Student: The target is a bacterial lipoyl-binding domain-containing protein, possibly just one domain of it: MHSTVSRVAVEVGDSVKAGDVVIVLEAMKMEYTVTSPYAGVVTGLPAAEGSTVEGGAILAVIEEKDEQ

The starting nanobody, numbered sequentially, is: QVQLVESGGGLVQPGGSLRLSCAASGSNFRINSNGWYRQAPGKQRELVAHIFSGGSTEYADSVKGRFTISRDNAKNTVYLQMNSLKPEDTAVYYCNEVWRIGNYVILTVNGPPYSWGQGTQVTVSS

Here is the predicted structure of the unmutated complex.
Amino acid sequence: MHSTVSRVAVEVGDSVKAGDVVIVLEAMKMEYTVTSPYAGVVTGLPAAEGSTVEGGAILAVIEEKDEQ
Amino acid sequence: QVQLVESGGGLVQPGGSLRLSCAASGSNFRINSNGWYRQAPGKQRELVAHIFSGGSTEYADSVKGRFTISRDNAKNTVYLQMNSLKPEDTAVYYCNEVWRIGNYVILTVNGPPYSWGQGTQVTVSS
Repeated sequence: MHSTVSRVAVEVGDSVKAGDVVIVLEAMKMEYTVTSPYAGVVTGLPAAEGSTVEGGAILAVIEEKDEQ
Repeated sequence: QVQLVESGGGLVQPGGSLRLSCAASGSNFRINSNGWYRQAPGKQRELVAHIFSGGSTEYADSVKGRFTISRDNAKNTVYLQMNSLKPEDTAVYYCNEVWRIGNYVILTVNGPPYSWGQGTQVTVSS
């Protein structure tokens, strides 16, 4: 399945919380969000806006933050 | 392959307590972490609490001070102690496991690398 990265909502170094949108994808006339599972710091963002990605493609890397 | 089985749900009065259990079967997961999520009717599934094998925890603001997530590594079991329950806590509660490399999670087109349990119903009603 092919998806288009319609938006990258974060930058490397950003802090995120559980549920924060990281990437928005568009496929088959639908948008869906890829969100962080927990609080962390974005350490990798191989996905680029406007690019087409295949199933299993790595979009982002989140490092867990021991956060209050 | 990880299999997750929740138990401990039920009907409870407001102000009451429940303890949910999530038994994980499979190999000991060196890097995996665990979470509890809930989904109320008409709402999206939301994180309630998360715990790493090293003990780091995170809670949704709506449950801080009332819920406690913990692990028993000897039993491969994750718990959610829920105190001071409110009608708004009514939902199906799911446990999950997140595959990790160290403290990192890799997000793909399919989202985080989750494994999910079947869910257990919690109903808080007078």

Tutor: All structures and binding outcomes here are computed rather than measured.

Student: The first trial makes two CDR3 edits, Y to L at position 104 and L to Y at position 107. What happens?

Tutor: Binder Y104 rests on target V61 and E63. Binder L107 sits against target V22, V34, A60 and I62, with backbone hydrogen bonds to L59 and A60. Predicted affinity falls, and no reliable pose emerges. Tyrosine may be too bulky for that hydrophobic patch, though either edit could be responsible.

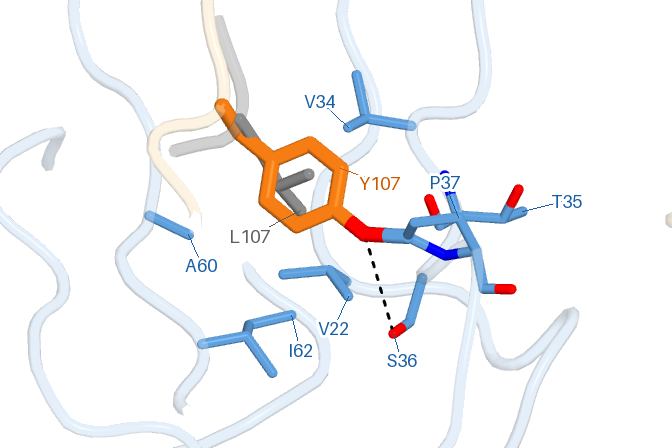
L to Y at position 107 near target V22, V34, A60 and I62, with the old side chain gray, the new one orange and target residues blue. These views use one predicted model apiece and draw its polar contacts as dashes; the text goes by what most predictions agree on, which may be fewer bonds.

Student: What about Y to K at position 104 with V to A at position 109?

Tutor: Binder V109 touches target L25, V53, G55 and L59, and its backbone bonds to A57. Computed binding goes up sharply, making this the running best. Binder K104 keeps tyrosine's contacts, A109 retains only G55 and A57, and binder N110 gains hydrogen bonds to target G55. Alanine may let the loop settle closer, and lysine may suit the acidic target E63, but their shares cannot be separated.

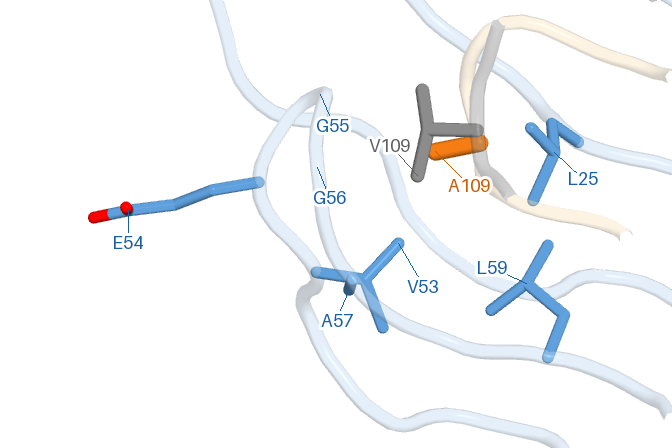
V to A at position 109, with target L25, V53, G55, A57 and L59.

Student: And N to D at position 110?

Tutor: Binder N110 lies against target G55 and hydrogen-bonds to its backbone. Predicted affinity is about the same, so the running best stays. Aspartate bonds to target G56 instead, while binder A109 loses contact with G55. The exchange seems roughly even.

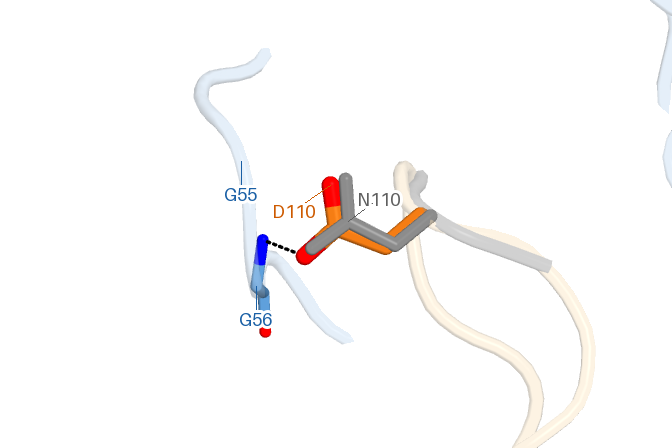
N to D at position 110, beside target G55 and G56.

Student: How does E to Y at position 58, in CDR2, fare?

Tutor: Binder E58 touches target A39 and hydrogen-bonds to the backbones of A18 and A39. The edit is strongly disfavored by the calculation, with no dependable pose. A large ring probably cannot replace a carboxylate beside those backbone groups.

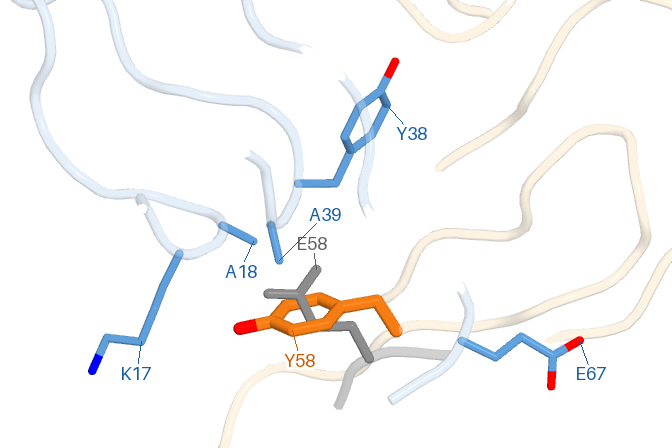
E to Y at position 58, near target A18, Y38 and A39.

Student: Suppose E to Y at position 58 comes with V to I at position 105?

Tutor: Binder V105, in CDR3, contacts target P37, Y38 and I62, with backbone hydrogen bonds to the last two. Computed binding goes down steeply, and the pose is uncertain. The tyrosine does that alone, so we learn little about isoleucine.

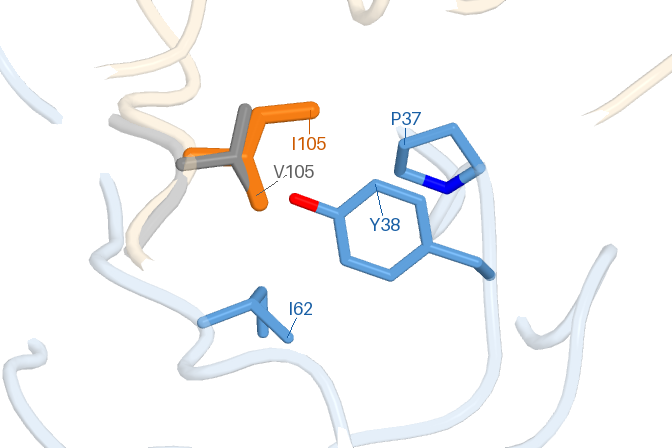
V to I at position 105, with target P37, Y38 and I62.

Student: What does L to F at position 107 do by itself?

Tutor: This is the binder leucine nestled against target V22, V34, A60 and I62. Predicted affinity falls a long way, leaving no trustworthy pose. Phenylalanine is hydrophobic too, so shape is the likely problem, which fits the earlier tyrosine result.

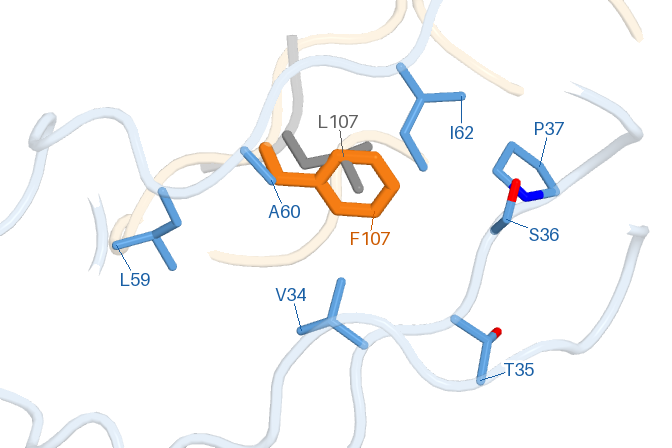
L to F at position 107, near target V34, P37, A60 and I62.

Student: Next come W to H at position 99 and V to A at position 105, both in CDR3.

Tutor: Binder W99 has no lasting target contact, while V105 lies on target P37, Y38 and I62. The pair is favored by the calculation and becomes the running best. Binder H99 also makes no steady contact. A105 keeps both backbone bonds but rests only on Y38. Binder L107 now reaches target P37, and E58 loses its bond to target A18. The smaller alanine may let the loop seat differently, although histidine could contribute indirectly.

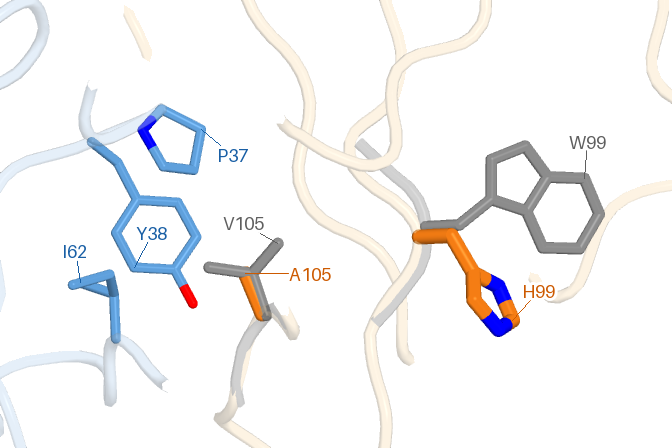
V to A at position 105 and W to H at position 99, with target P37, Y38 and I62.

Student: What about R to F at position 100 and N to T at position 103, in the same loop?

Tutor: Binder R100 leans on target Y38 and forms a salt bridge with E64. Binder N103 hydrogen-bonds to target E63 and pairs backbones with E64. Computed binding goes down heavily, without a credible pose. Phenylalanine cannot form that salt bridge and threonine may not reach E63, so either could be costly.

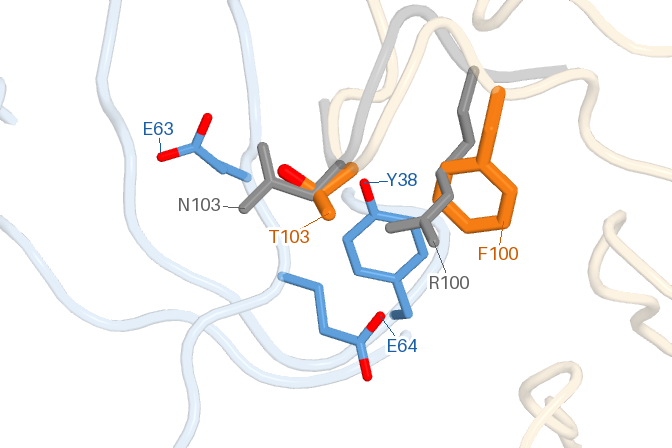
R to F at position 100 and N to T at position 103, with target Y38, E63 and E64.

Student: And E to Q at position 58?

Tutor: Binder E58 now touches target A39 and bonds to its backbone. Predicted affinity falls. Glutamine keeps both contacts, and binder Y37 gains a bond to the backbone of target P37, but binder R100 leaves target Y38. That shift or the lost negative charge may be the cost.

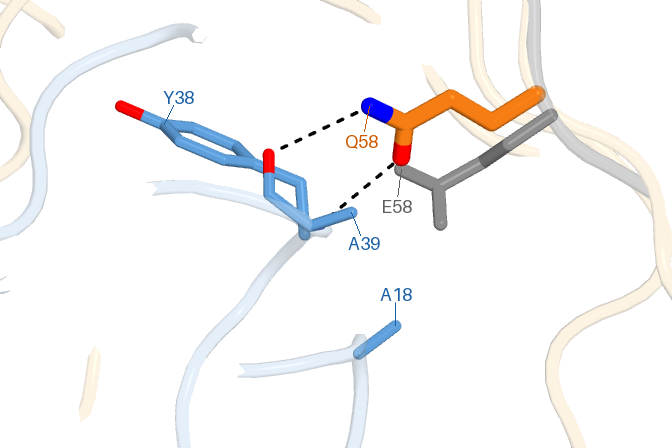
E to Q at position 58, near target A18, Y38 and A39.

Student: What follows from A to P at position 105?

Tutor: Binder A105 rests on target Y38, and its backbone bonds to Y38 and I62. The edit is heavily disfavored by the calculation, and no pose is convincing. Proline lacks a backbone NH and restricts the chain's shape, which probably disrupts this pairing.

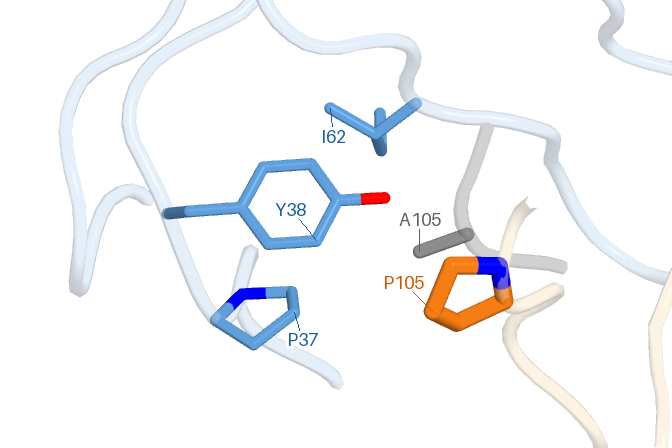
A to P at position 105, with target P37, Y38 and I62.

Student: How about I to F at position 106 with A to L at position 109?

Tutor: Binder I106 covers target I58 and V61, while A109 touches G55 and pairs backbones with A57. Computed binding goes down a great deal. Binder F106 keeps the same partners, and F52 gains target A39. Binder L109 touches target E54 and G55 but loses the A57 bond, and binder N110 loses G55 altogether. Leucine may push the loop away, though phenylalanine could share the blame.

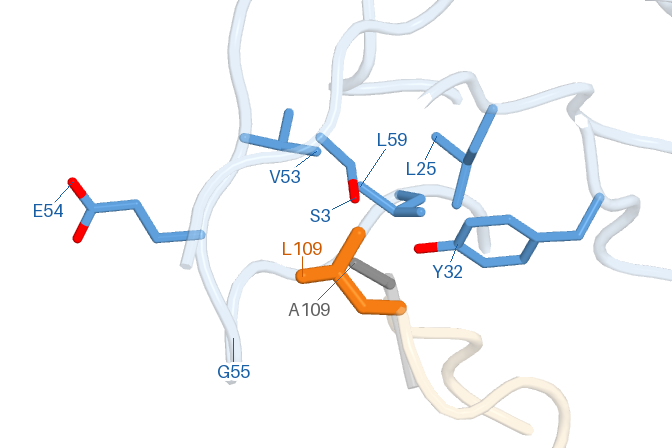
A to L at position 109, near target V53, E54 and G55.

Student: And G to W at position 111, further along CDR3?

Tutor: Binder G111 only grazes target V34. Predicted affinity falls sharply, with no reliable pose. There may be no room for tryptophan, or the loop may need glycine's flexibility.

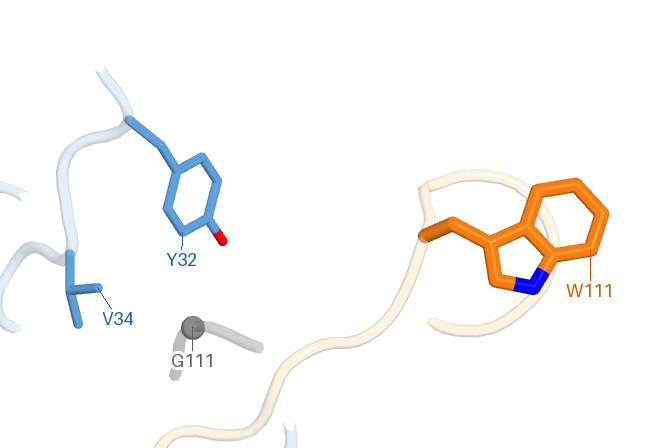
G to W at position 111, overlaid on the earlier design's pose, with target Y32 and V34.

Student: What does F to Y at position 52 do in CDR2?

Tutor: Binder F52 lies against target Y38 and E64. Computed binding goes down. Yet tyrosine keeps those contacts, adds target A39 and D66, and bonds to the A39 backbone, while binder S53 gains a bond to target E64. The contacts do not explain the loss.

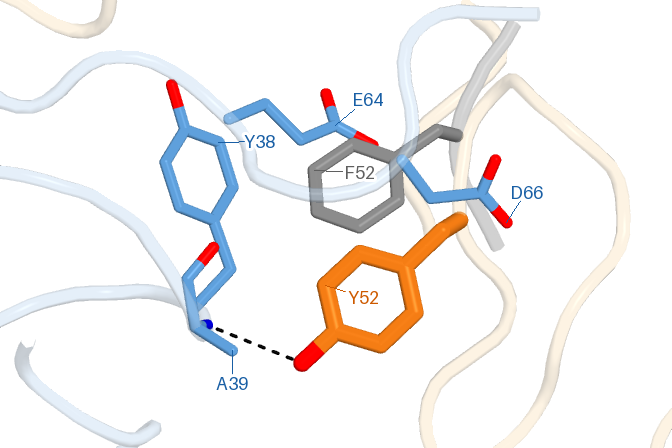
F to Y at position 52, with target Y38, A39, E64 and D66.

Student: What about T to A at position 108?

Tutor: Binder T108, in CDR3, sits on target G56 and A57. Alanine is strongly disfavored by the calculation, and the pose becomes uncertain. Threonine's branched side chain may both fit this target loop and keep the binder's backbone extended.

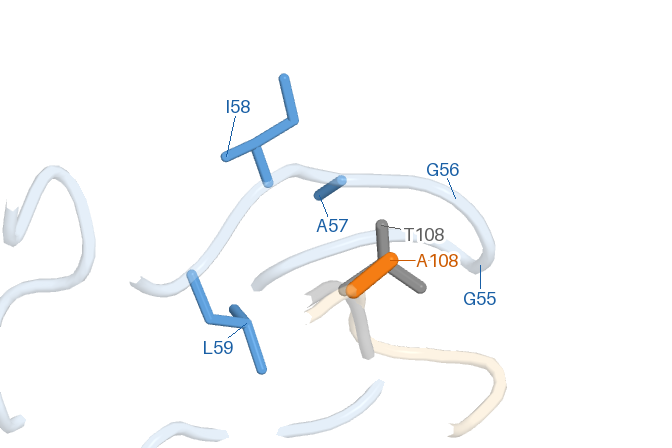
T to A at position 108, beside target G55, G56 and A57.

Student: And T to N at position 108 together with N to G at position 110?

Tutor: Binder T108 and N110 together hold the target loop from G55 to A57. Predicted affinity falls steeply, with no dependable pose. Asparagine may lack the shape threonine supplies, and glycine may loosen the binder's loop, but neither edit is isolated.

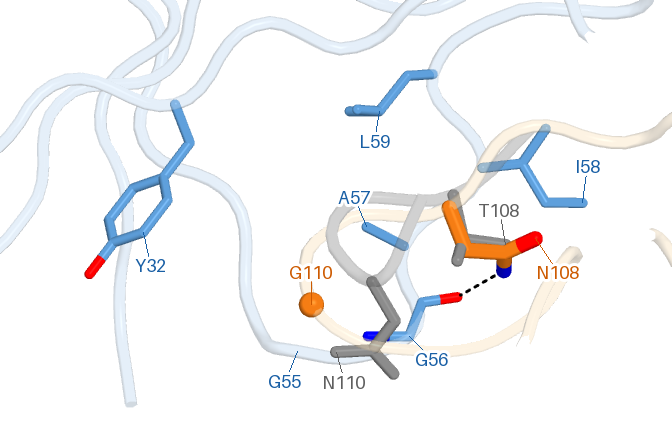
T to N at position 108 and N to G at position 110, with target G55, G56 and A57.

Student: Now take S to E at position 33, in CDR1, with A to V at position 109.

Tutor: Binder S33 just brushes target Y38, and A109 meets G55 and A57. Computed binding goes down by a wide margin, leaving no credible pose. Restoring valine may undo the earlier gain, consistent with the leucine trial, but glutamate near Y38 could also hurt.

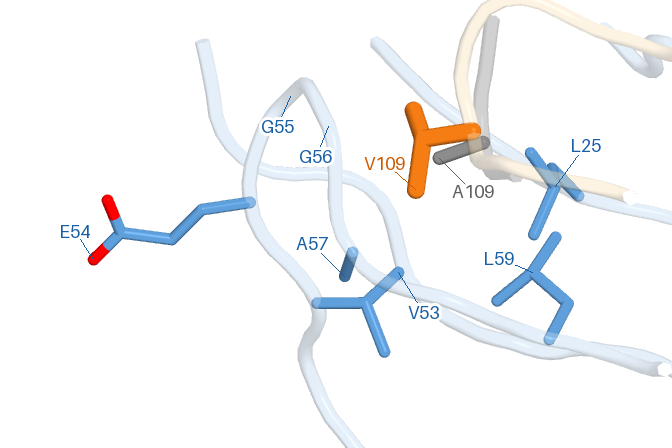
A to V at position 109, with target L25, V53, G55 and A57.

Student: How does K to R at position 104 compare?

Tutor: Binder K104 lies along target V61 and E63. Predicted affinity is essentially unchanged, and the running best keeps lysine. Arginine has the same partners, so either long, positive side chain seems to serve.

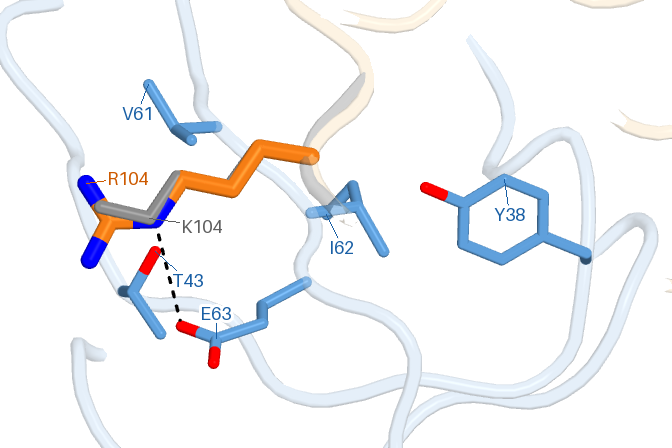
K to R at position 104, with target V61 and E63.

Student: And E to D at position 58?

Tutor: Binder E58 rests on target A39 and bonds to its backbone. Predicted affinity rises, giving a new running best. Aspartate scarcely reaches A39, while the backbone of binder A109 gains a bond to target Y32. Given the glutamine and tyrosine results, a short acidic side chain may let the binder seat better, though the local contacts do not explain the gain.

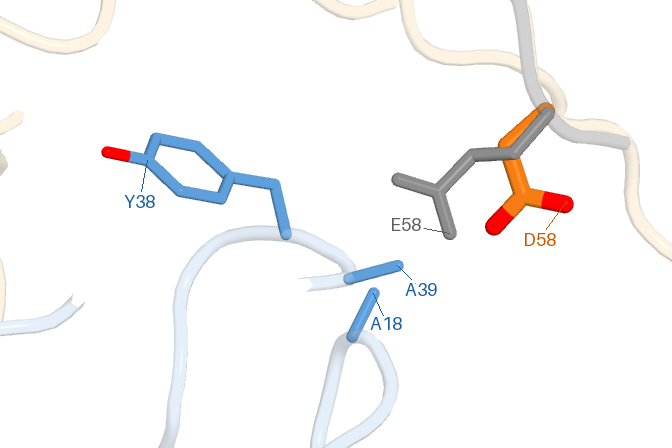
E to D at position 58, near target A18, Y38 and A39.

Student: Which design is best overall?

Tutor: That last one, with predicted affinity far above the start and a confidently modelled interface. It carries D58, H99, K104, A105 and A109: QVQLVESGGGLVQPGGSLRLSCAASGSNFRINSNGWYRQAPGKQRELVAHIFSGGSTDYADSVKGRFTISRDNAKNTVYLQMNSLKPEDTAVYYCNEVHRIGNKAILTANGPPYSWGQGTQVTVSS

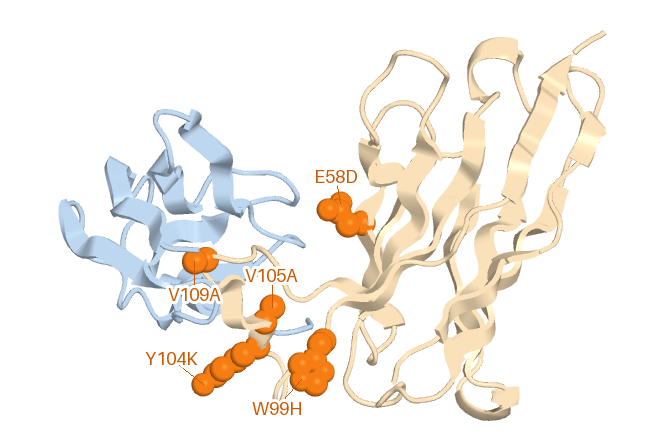
The final complex, with the target pale blue, the binder pale orange and side chains that differ from the start as orange spheres.

Student: So what does this target want from a binder?

Tutor: The predictions favor a CDR3 whose positions 103 to 110 run backbone to backbone along the target from E64 to G55. Binder L107 fills the hydrophobic patch at target V22, V34, A60 and I62, flanked by I106 and T108. The favored designs have alanine at binder positions 105 and 109, though both arrive with other edits, and asparagine or aspartate at 110.

Near the acidic target E63 and E64, they have binder R100, N103 and lysine or arginine at 104. Target Y38 is met by binder H50 and F52, and target P37 by binder P112 and Y114. Binder position 58 does best with aspartate.

The calculation disfavors aromatic rings at binder positions 58, 107 and 111, tyrosine at 52, proline at 105, alanine at 108 and probably bulk at 109. Preserving the backbone pairing appears to matter more than adding contacts.